# Designing a nanobody against YkuD

The target is the putative L,D-transpeptidase YkuD from Bacillota.

Target sequence: MYLSPYIYSFLPLLRSPASYSITINVAARQLTLFKDGKVFKSYPVAVGKPSTPTPRGNFTIINKAVNPGGPFGARWLGLSKKGYGIHGTNNPSSIGKAVSNGCIRLHNPNVIELYNLVPIGTPVRIV

Starting nanobody, numbered sequentially along the chain: QLQLVESGGGLVQPGGSLRLSCEASGFTFSDLPFGWYRQAPGKQRELVAFITFGGSTEYADSVKGRFTISRDNAKNTVYLQMNSLRPEDTAIYYCAAYDPGYKTFQVYWGKGTPVTVSS

The two are predicted to dock like this:
Amino acid sequence: MYLSPYIYSFLPLLRSPASYSITINVAARQLTLFKDGKVFKSYPVAVGKPSTPTPRGNFTIINKAVNPGGPFGARWLGLSKKGYGIHGTNNPSSIGKAVSNGCIRLHNPNVIELYNLVPIGTPVRIV
Amino acid sequence: QLQLVESGGGLVQPGGSLRLSCEASGFTFSDLPFGWYRQAPGKQRELVAFITFGGSTEYADSVKGRFTISRDNAKNTVYLQMNSLRPEDTAIYYCAAYDPGYKTFQVYWGKGTPVTVSS
């Protein structure tokens, strides 16, 4: 008996969506994206300087924006801590350094990829 | 709702100085980052200076060392001190406030204040 092509197209819709989580290691200046519990991607980041540190803890992505502009670069992913987010940059030389006011900066191609992968509600752990 | 009103523009000779003000009114001023943008005739709007809620600043390369952004939270005002002005600084200058919000990221714009640098 031949299975319909529509049955094969329908099967992915019956599975649970991929489960993403983000861990940001401030000391390492590294963002790690987990997919279904496994390391999937890793990006260098800028983090807050000592006088304006990146907050530690457990957060979620609460909003997203395309082209917020200026120092926020290509994308914004807002954290559940007011005023903090993961975003792009107009200063790529800052990546890998502790130089921000507490937000997490990525290179613009990397934040675009992250934005396309993770939904609102994605957990974000900052250590 | 946040409202932004720029002032302090005008005509100035090359080498002169102007101080622009952006007065914000609304319920939540002190935690927002602000930017100054400019738009010359026939050109795209460009970021000139930016200040975070913590007071960190960034500048376009074309204005570094000449322009200074600052904020006075007691007056709900952001300033742009423009020194050593050049004819290429001629533009309409706009203040912008960035509100990350809980549901949507919003950018608020003032109406602009014109600056002309001409002998």

All structures and outcomes here are computed predictions, and experiments might show something different.

## Mutant 1

What do Pro33Asp in CDR1 and Gly54Arg in CDR2 do to the starting design?

Result: The pair is predicted to be beneficial, and this mutant becomes the template for further substitutions. Gly54 has no steady contact, whereas Arg54 hydrogen-bonds to target Tyr84. Position 33 only grazes target Phe72 either way, while binder Asp31 gains contact with target Lys82. Arginine's reach plausibly helps, though the substitutions are not tested separately here.

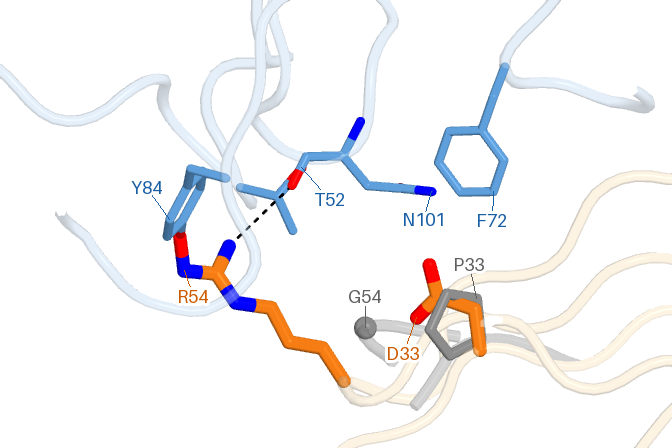
Gly54Arg and Pro33Asp, with old side chains gray, new ones orange, and target residues including Phe72, Tyr84 and Asn101 blue. Dashes in these pictures mark polar contacts in a single prediction; only those that persist from model to model count as bonds in the text.

## Mutant 2

How does CDR3 respond to Pro100Thr and Lys103Pro?

Result: The mutant ranks far higher and becomes the template. Thr100 keeps proline's backbone hydrogen bond to target Asn63 and its contact with target Trp76, and position 103 remains peripheral. Elsewhere, binder Tyr37 gains a hydrogen bond to the backbone of target Gly70, while binder Phe53 and Tyr98 meet target Lys82 and Gly69, respectively. Relocating a rigid proline may reshape the loop and reseat the nanobody.

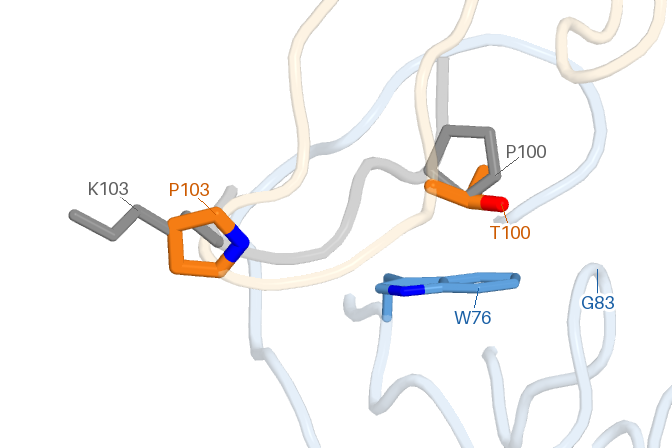
Pro100Thr and Lys103Pro, with target Trp76 and Gly83.

## Mutant 3

What follows from Phe53Gly in CDR2 with Tyr102Trp in CDR3?

Result: The combination is predicted to be deleterious, so the template stays. Phe53 rests against target Lys82 and Gly83, contacts that glycine loses. Trp102 meets target Ile62 as tyrosine does, making the missing side chain at 53 the likelier cause.

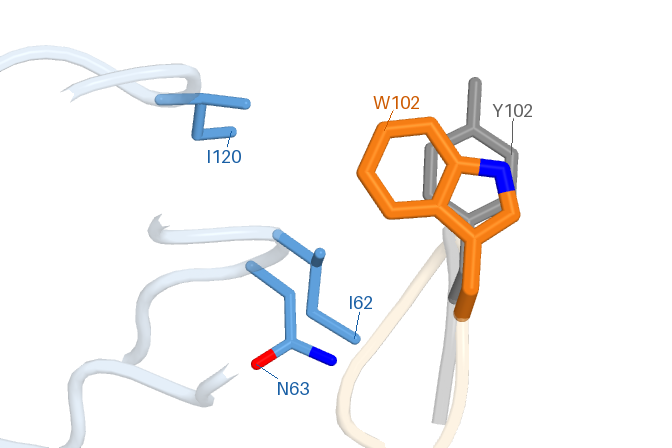
Tyr102Trp, with target Ile62, Asn63 and Ile120.

## Mutant 4

What about Phe53Leu alone?

Result: Leucine ranks higher and is carried forward. It preserves the contacts with target Lys82 and Gly83, and neighboring binder Arg54 gains a hydrogen bond to the Gly83 backbone. A smaller hydrophobic side chain may cover this patch while leaving the arginine room to settle.

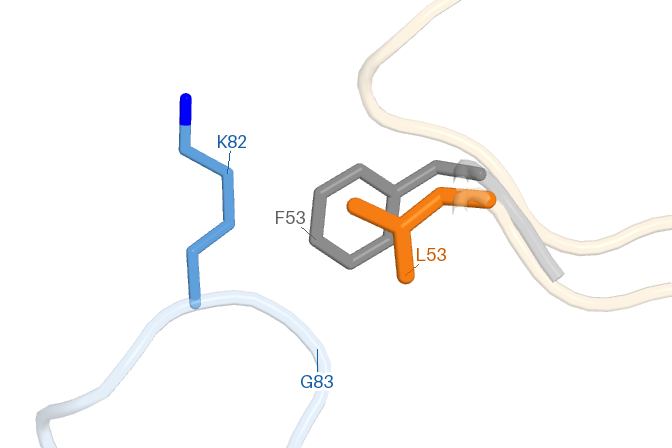
Phe53Leu, with target Lys82 and Gly83.

## Mutant 5

How do Arg54Phe and Tyr102Met fare together?

Result: They rank lower and are dropped. Phe54 lies against target Gly83 and Tyr84, but its ring cannot supply arginine's hydrogen bonds to target Tyr84, Gly83 and Asn101. Met102 loses contact with target Ile62 and takes over from binder Gly101 in bonding through its backbone to target Asn63. Either site could contribute to the decline.

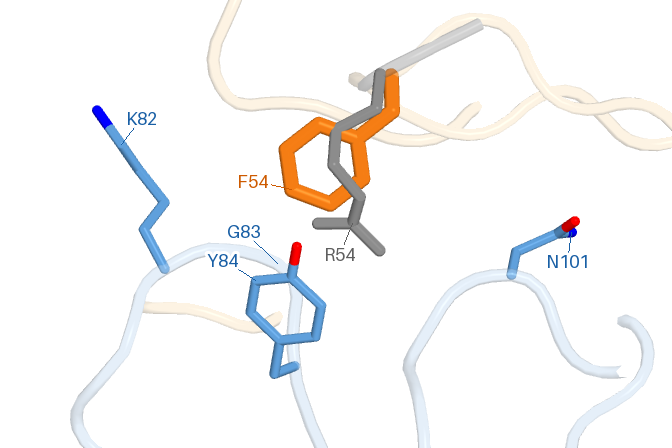
Arg54Phe, with target Lys82, Gly83, Tyr84 and Asn101.

## Mutant 6

What happens with Thr52Asn and Ser56Asp in CDR2?

Result: The prediction is beneficial, and both enter the template. As before, binder position 52 only brushes target Asn101, while position 56 rests against it. Binder Glu58 loses its salt bridge to target Arg105, and binder Tyr98 loses contact with target Phe72. These contacts do not explain the gain.

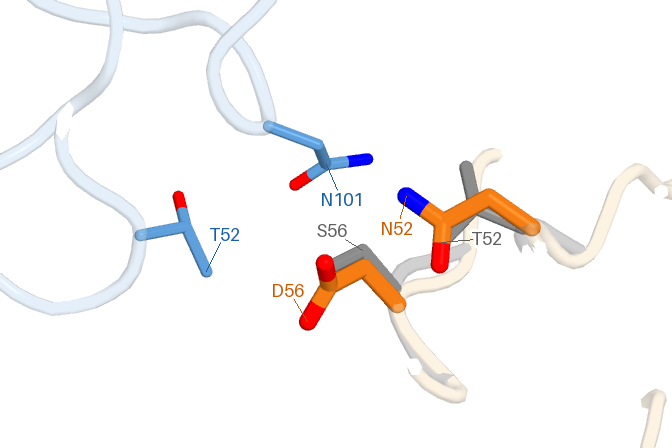
Binder Ser56Asp and Thr52Asn, with the target's own Thr52 and Asn101.

## Mutant 7

What does the reversal Leu53Phe do in this background?

Result: It is predicted to be strongly deleterious, and leucine stays. Phenylalanine retains contact with target Gly83 but loses Lys82, and binder Arg54 loses its bond to the Gly83 backbone. Binder Glu58 regains its salt bridge without rescuing the design. Swaps in both directions now favor leucine, perhaps through its effect on Arg54.

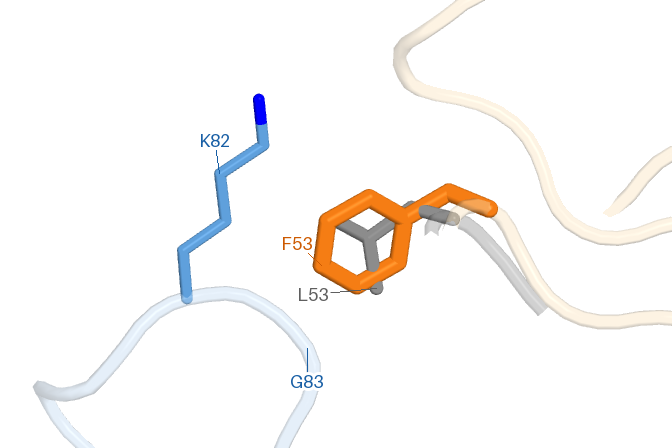
Leu53Phe, with target Lys82 and Gly83.

## Mutant 8

Where does Arg54Thr alone place the design?

Result: It ranks far lower, so arginine is retained. Arg54 lies against target Tyr84 and hydrogen-bonds to it and to the backbones of target Gly83 and Asn101. Threonine makes no lasting contact and, although polar, is probably too short to span the gap. This single substitution isolates the importance of position 54.

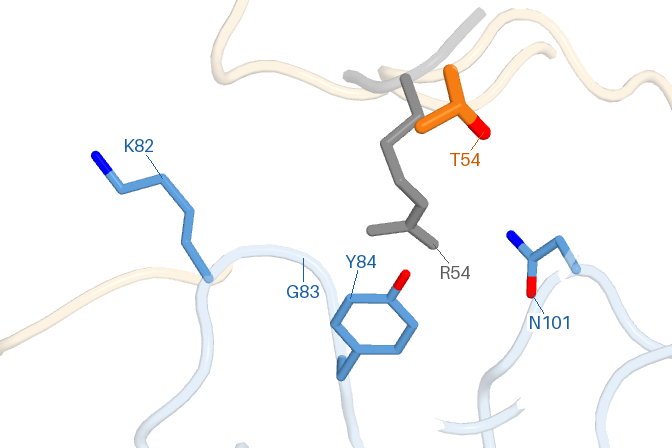
Arg54Thr, with target Gly83, Tyr84 and Asn101.

## Mutant 9

And Arg54Gln together with Tyr102Ser?

Result: This pair is predicted to be deleterious and is set aside. Glutamine keeps the contact and hydrogen bond with target Tyr84 but lacks arginine's bonds to the target backbone. Ser102 gives up target Ile62 and replaces binder Gly101 as a backbone partner of target Asn63. Glutamine appears to do only part of arginine's job, though serine may share the blame.

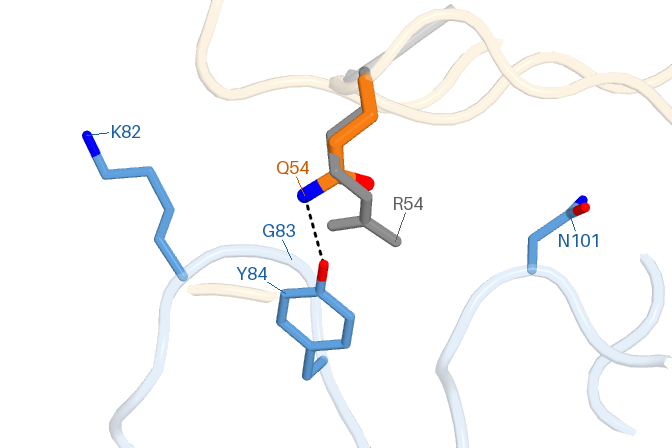
Arg54Gln, with target Gly83, Tyr84 and Asn101.

## Mutant 10

What if Arg54Gly and Asp56Ser restore two starting residues?

Result: The design ranks far lower, leaving the template unchanged. Ser56 still touches target Asn101, but Gly54 loses all of arginine's contacts. That loss is the likely main cause, given the effect of Arg54Thr.

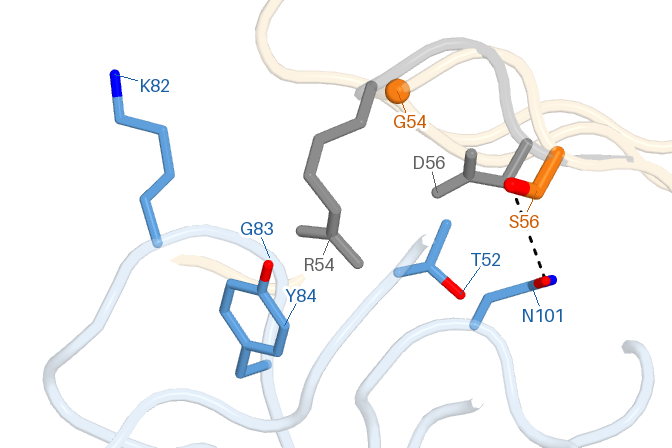
Arg54Gly and Asp56Ser, with target Thr52, Gly83, Tyr84 and Asn101.

## Mutant 11

What comes of pairing Leu53Trp in CDR2 with Tyr98His in CDR3?

Result: The predicted effect is strongly deleterious, and neither is kept. Trp53 contacts target Gly83 and Tyr84 instead of Lys82 and Gly83, while binder Arg54 loses its Gly83 bond and its packing against Tyr84. The large ring may crowd the arginine. His98 still touches target Gly69 but trades tyrosine's hydrogen bond to the Gly70 backbone for one to the backbone of target Pro68, which may also matter.

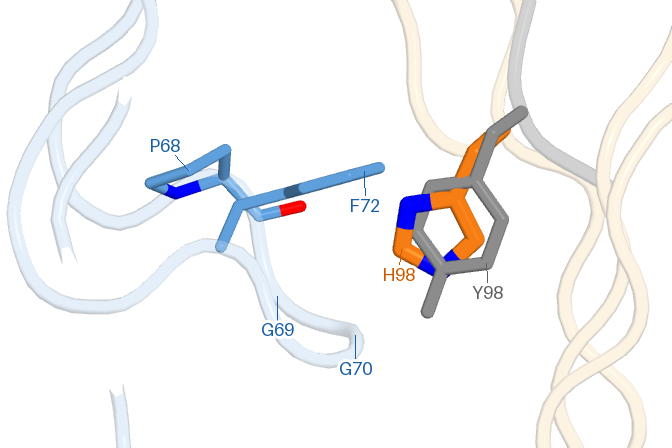
Tyr98His, with target Pro68, Gly69, Gly70 and Phe72.

## Mutant 12

How does the nanobody take Glu58Trp in CDR2 with Phe105Val in CDR3?

Result: It ranks far lower, and the template stands. In the template, Glu58 touches target Pro71, and Phe105 nestles among target Ala65, Pro68, Phe72 and Trp76. The mutant cannot be placed reliably on the target, so its contacts are unknown. Valine may underfill that hydrophobic patch, or tryptophan may be too bulky at 58.

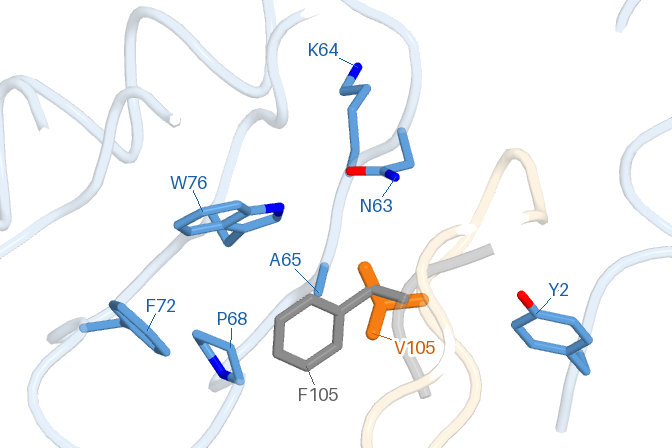
Phe105Val, with target residues including Ala65, Pro68, Phe72 and Trp76.

## Mutant 13

What is the effect of Glu58Gln with Thr104Ser?

Result: They are predicted to be neutral and are not adopted. Gln58 keeps the contact with target Pro71, and CDR3 position 104 still only skims target Asn63, although binder Tyr102 loses contact with target Ile62. A negative charge at 58 seems dispensable in this background.

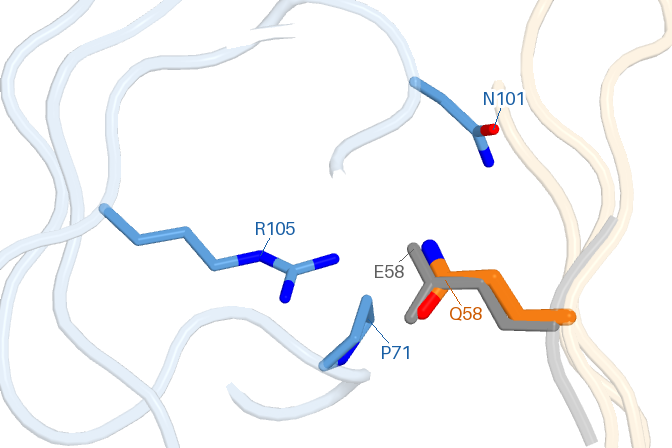
Glu58Gln, with target Pro71, Asn101 and Arg105.

## Mutant 14

What do two tyrosines in CDR3, Pro103Tyr and Phe105Tyr, bring?

Result: The mutant ranks lower and is not kept. Position 103 remains at the fringe of target Ile62 and Asn63. Tyr105 gains a hydrogen bond to the backbone of target Pro68 but loses contact with target Phe72. The hydroxyl may suit this nonpolar patch poorly, or removing proline may loosen the loop.

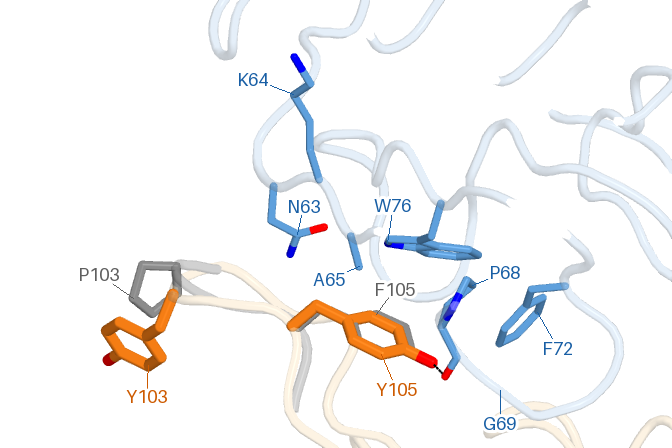
Phe105Tyr and Pro103Tyr, with target Asn63, Ala65, Pro68, Phe72 and Trp76.

## Mutant 15

How do Leu53Ser and Arg54Lys compare with the template?

Result: Together they are predicted to be strongly deleterious, and both are discarded. Serine loses leucine's contacts with target Lys82 and Gly83. Lysine lies against target Tyr84 without arginine's hydrogen bonds, and binder Tyr98 loses its hold on target Gly70. Positive charge at 54 appears insufficient, at least beside serine.

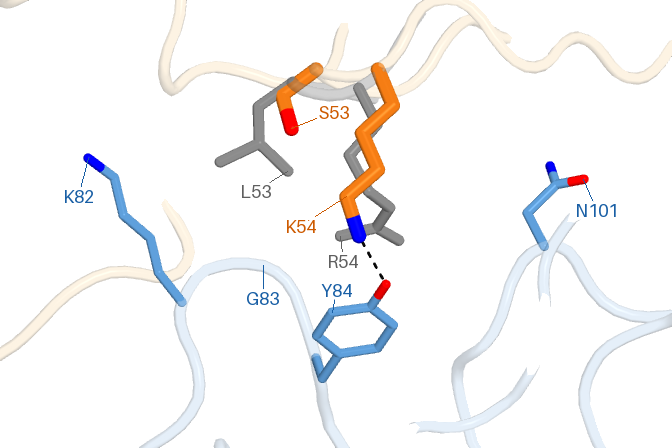
Arg54Lys and Leu53Ser, with target Lys82, Gly83, Tyr84 and Asn101.

## Mutant 16

What happens when Leu53Phe accompanies Arg54Gly?

Result: This mutant ranks far lower, and the template holds. Phe53 contacts target Gly83 and Tyr84 but leaves Lys82, and Gly54 has no stable partner. A new salt bridge from binder Asp56 to target Lys49 apparently cannot compensate.

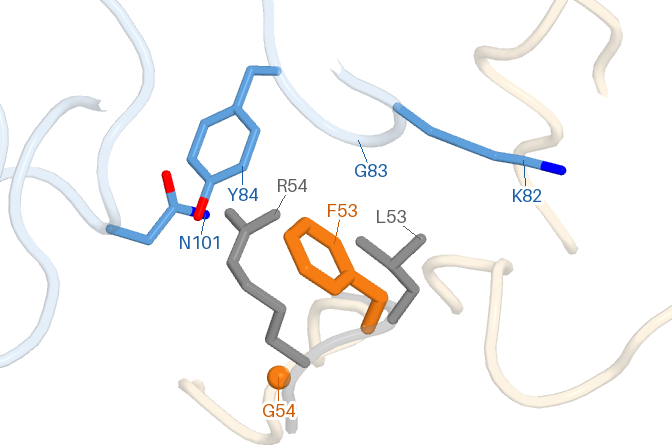
Leu53Phe and Arg54Gly, with target Lys82, Gly83, Tyr84 and Asn101.

## Mutant 17

What does the charge reversal Glu58Arg do?

Result: It is predicted to be strongly deleterious, so glutamate remains. Arg58 exchanges the contact with target Pro71 for a hydrogen bond to target Asn90, and sits close to target Arg105. Repulsion between the positive charges is a plausible cause, and binder Tyr98 also loses its contacts with target Gly70.

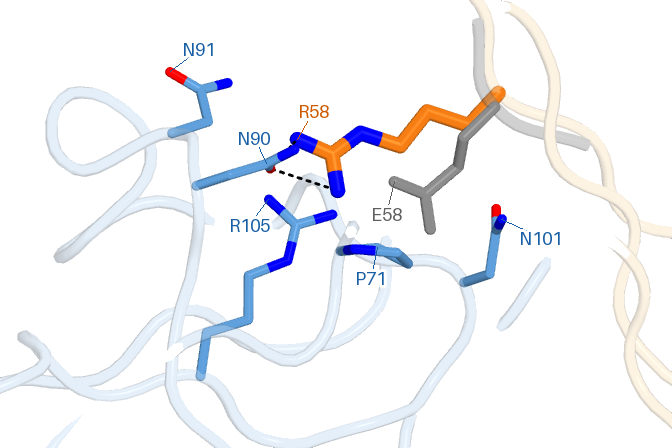
Glu58Arg, with target Pro71, Asn90 and Arg105.

## What this target wants from a binder

The best design is mutant 6, which ranks far higher than the start and has a confidently predicted interface. It carries Pro33Asp, Thr52Asn, Phe53Leu, Gly54Arg, Ser56Asp, Pro100Thr and Lys103Pro.

Final sequence: QLQLVESGGGLVQPGGSLRLSCEASGFTFSDLDFGWYRQAPGKQRELVAFINLRGDTEYADSVKGRFTISRDNAKNTVYLQMNSLRPEDTAIYYCAAYDTGYPTFQVYWGKGTPVTVSS

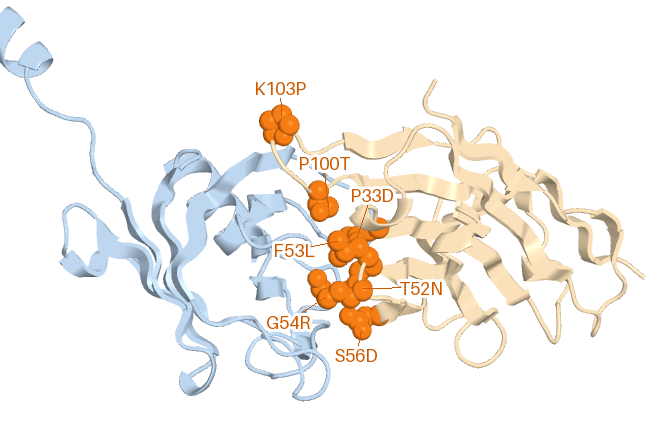
The final complex, with the target pale blue, the binder pale orange and side chains that differ from the start as orange spheres.

In CDR2, the predictions favor a medium-sized hydrophobic leucine at 53, against target Lys82 and Gly83. Beside it they favor arginine at 54, long enough to hydrogen-bond to target Tyr84 and the backbones of Gly83 and Asn101. Asn52 and Asp56 are favored as a pair, for reasons the contacts leave unclear.

In CDR3, they favor Thr100 with Pro103, with the backbones of binder Thr100 and Gly101 bonding to target Asn63. Aromatic residues also appear well suited, though they are only tested in paired substitutions: Tyr98 against target Gly69 and Gly70, Tyr102 against target Ile62, and Phe105 in the hydrophobic patch around target Phe72 and Trp76. The modelled interface also includes untested positions: binder Asp31 forms a salt bridge with target Lys82, while binder Tyr37, Leu47 and Phe50 meet the target loop from Gly70 to Phe72.

The predictions disfavor tiny or aromatic side chains at binder position 53, replacements that sacrifice arginine's hydrogen bonds at 54, and a positive charge at 58 near target Arg105, where glutamate or glutamine is tolerated.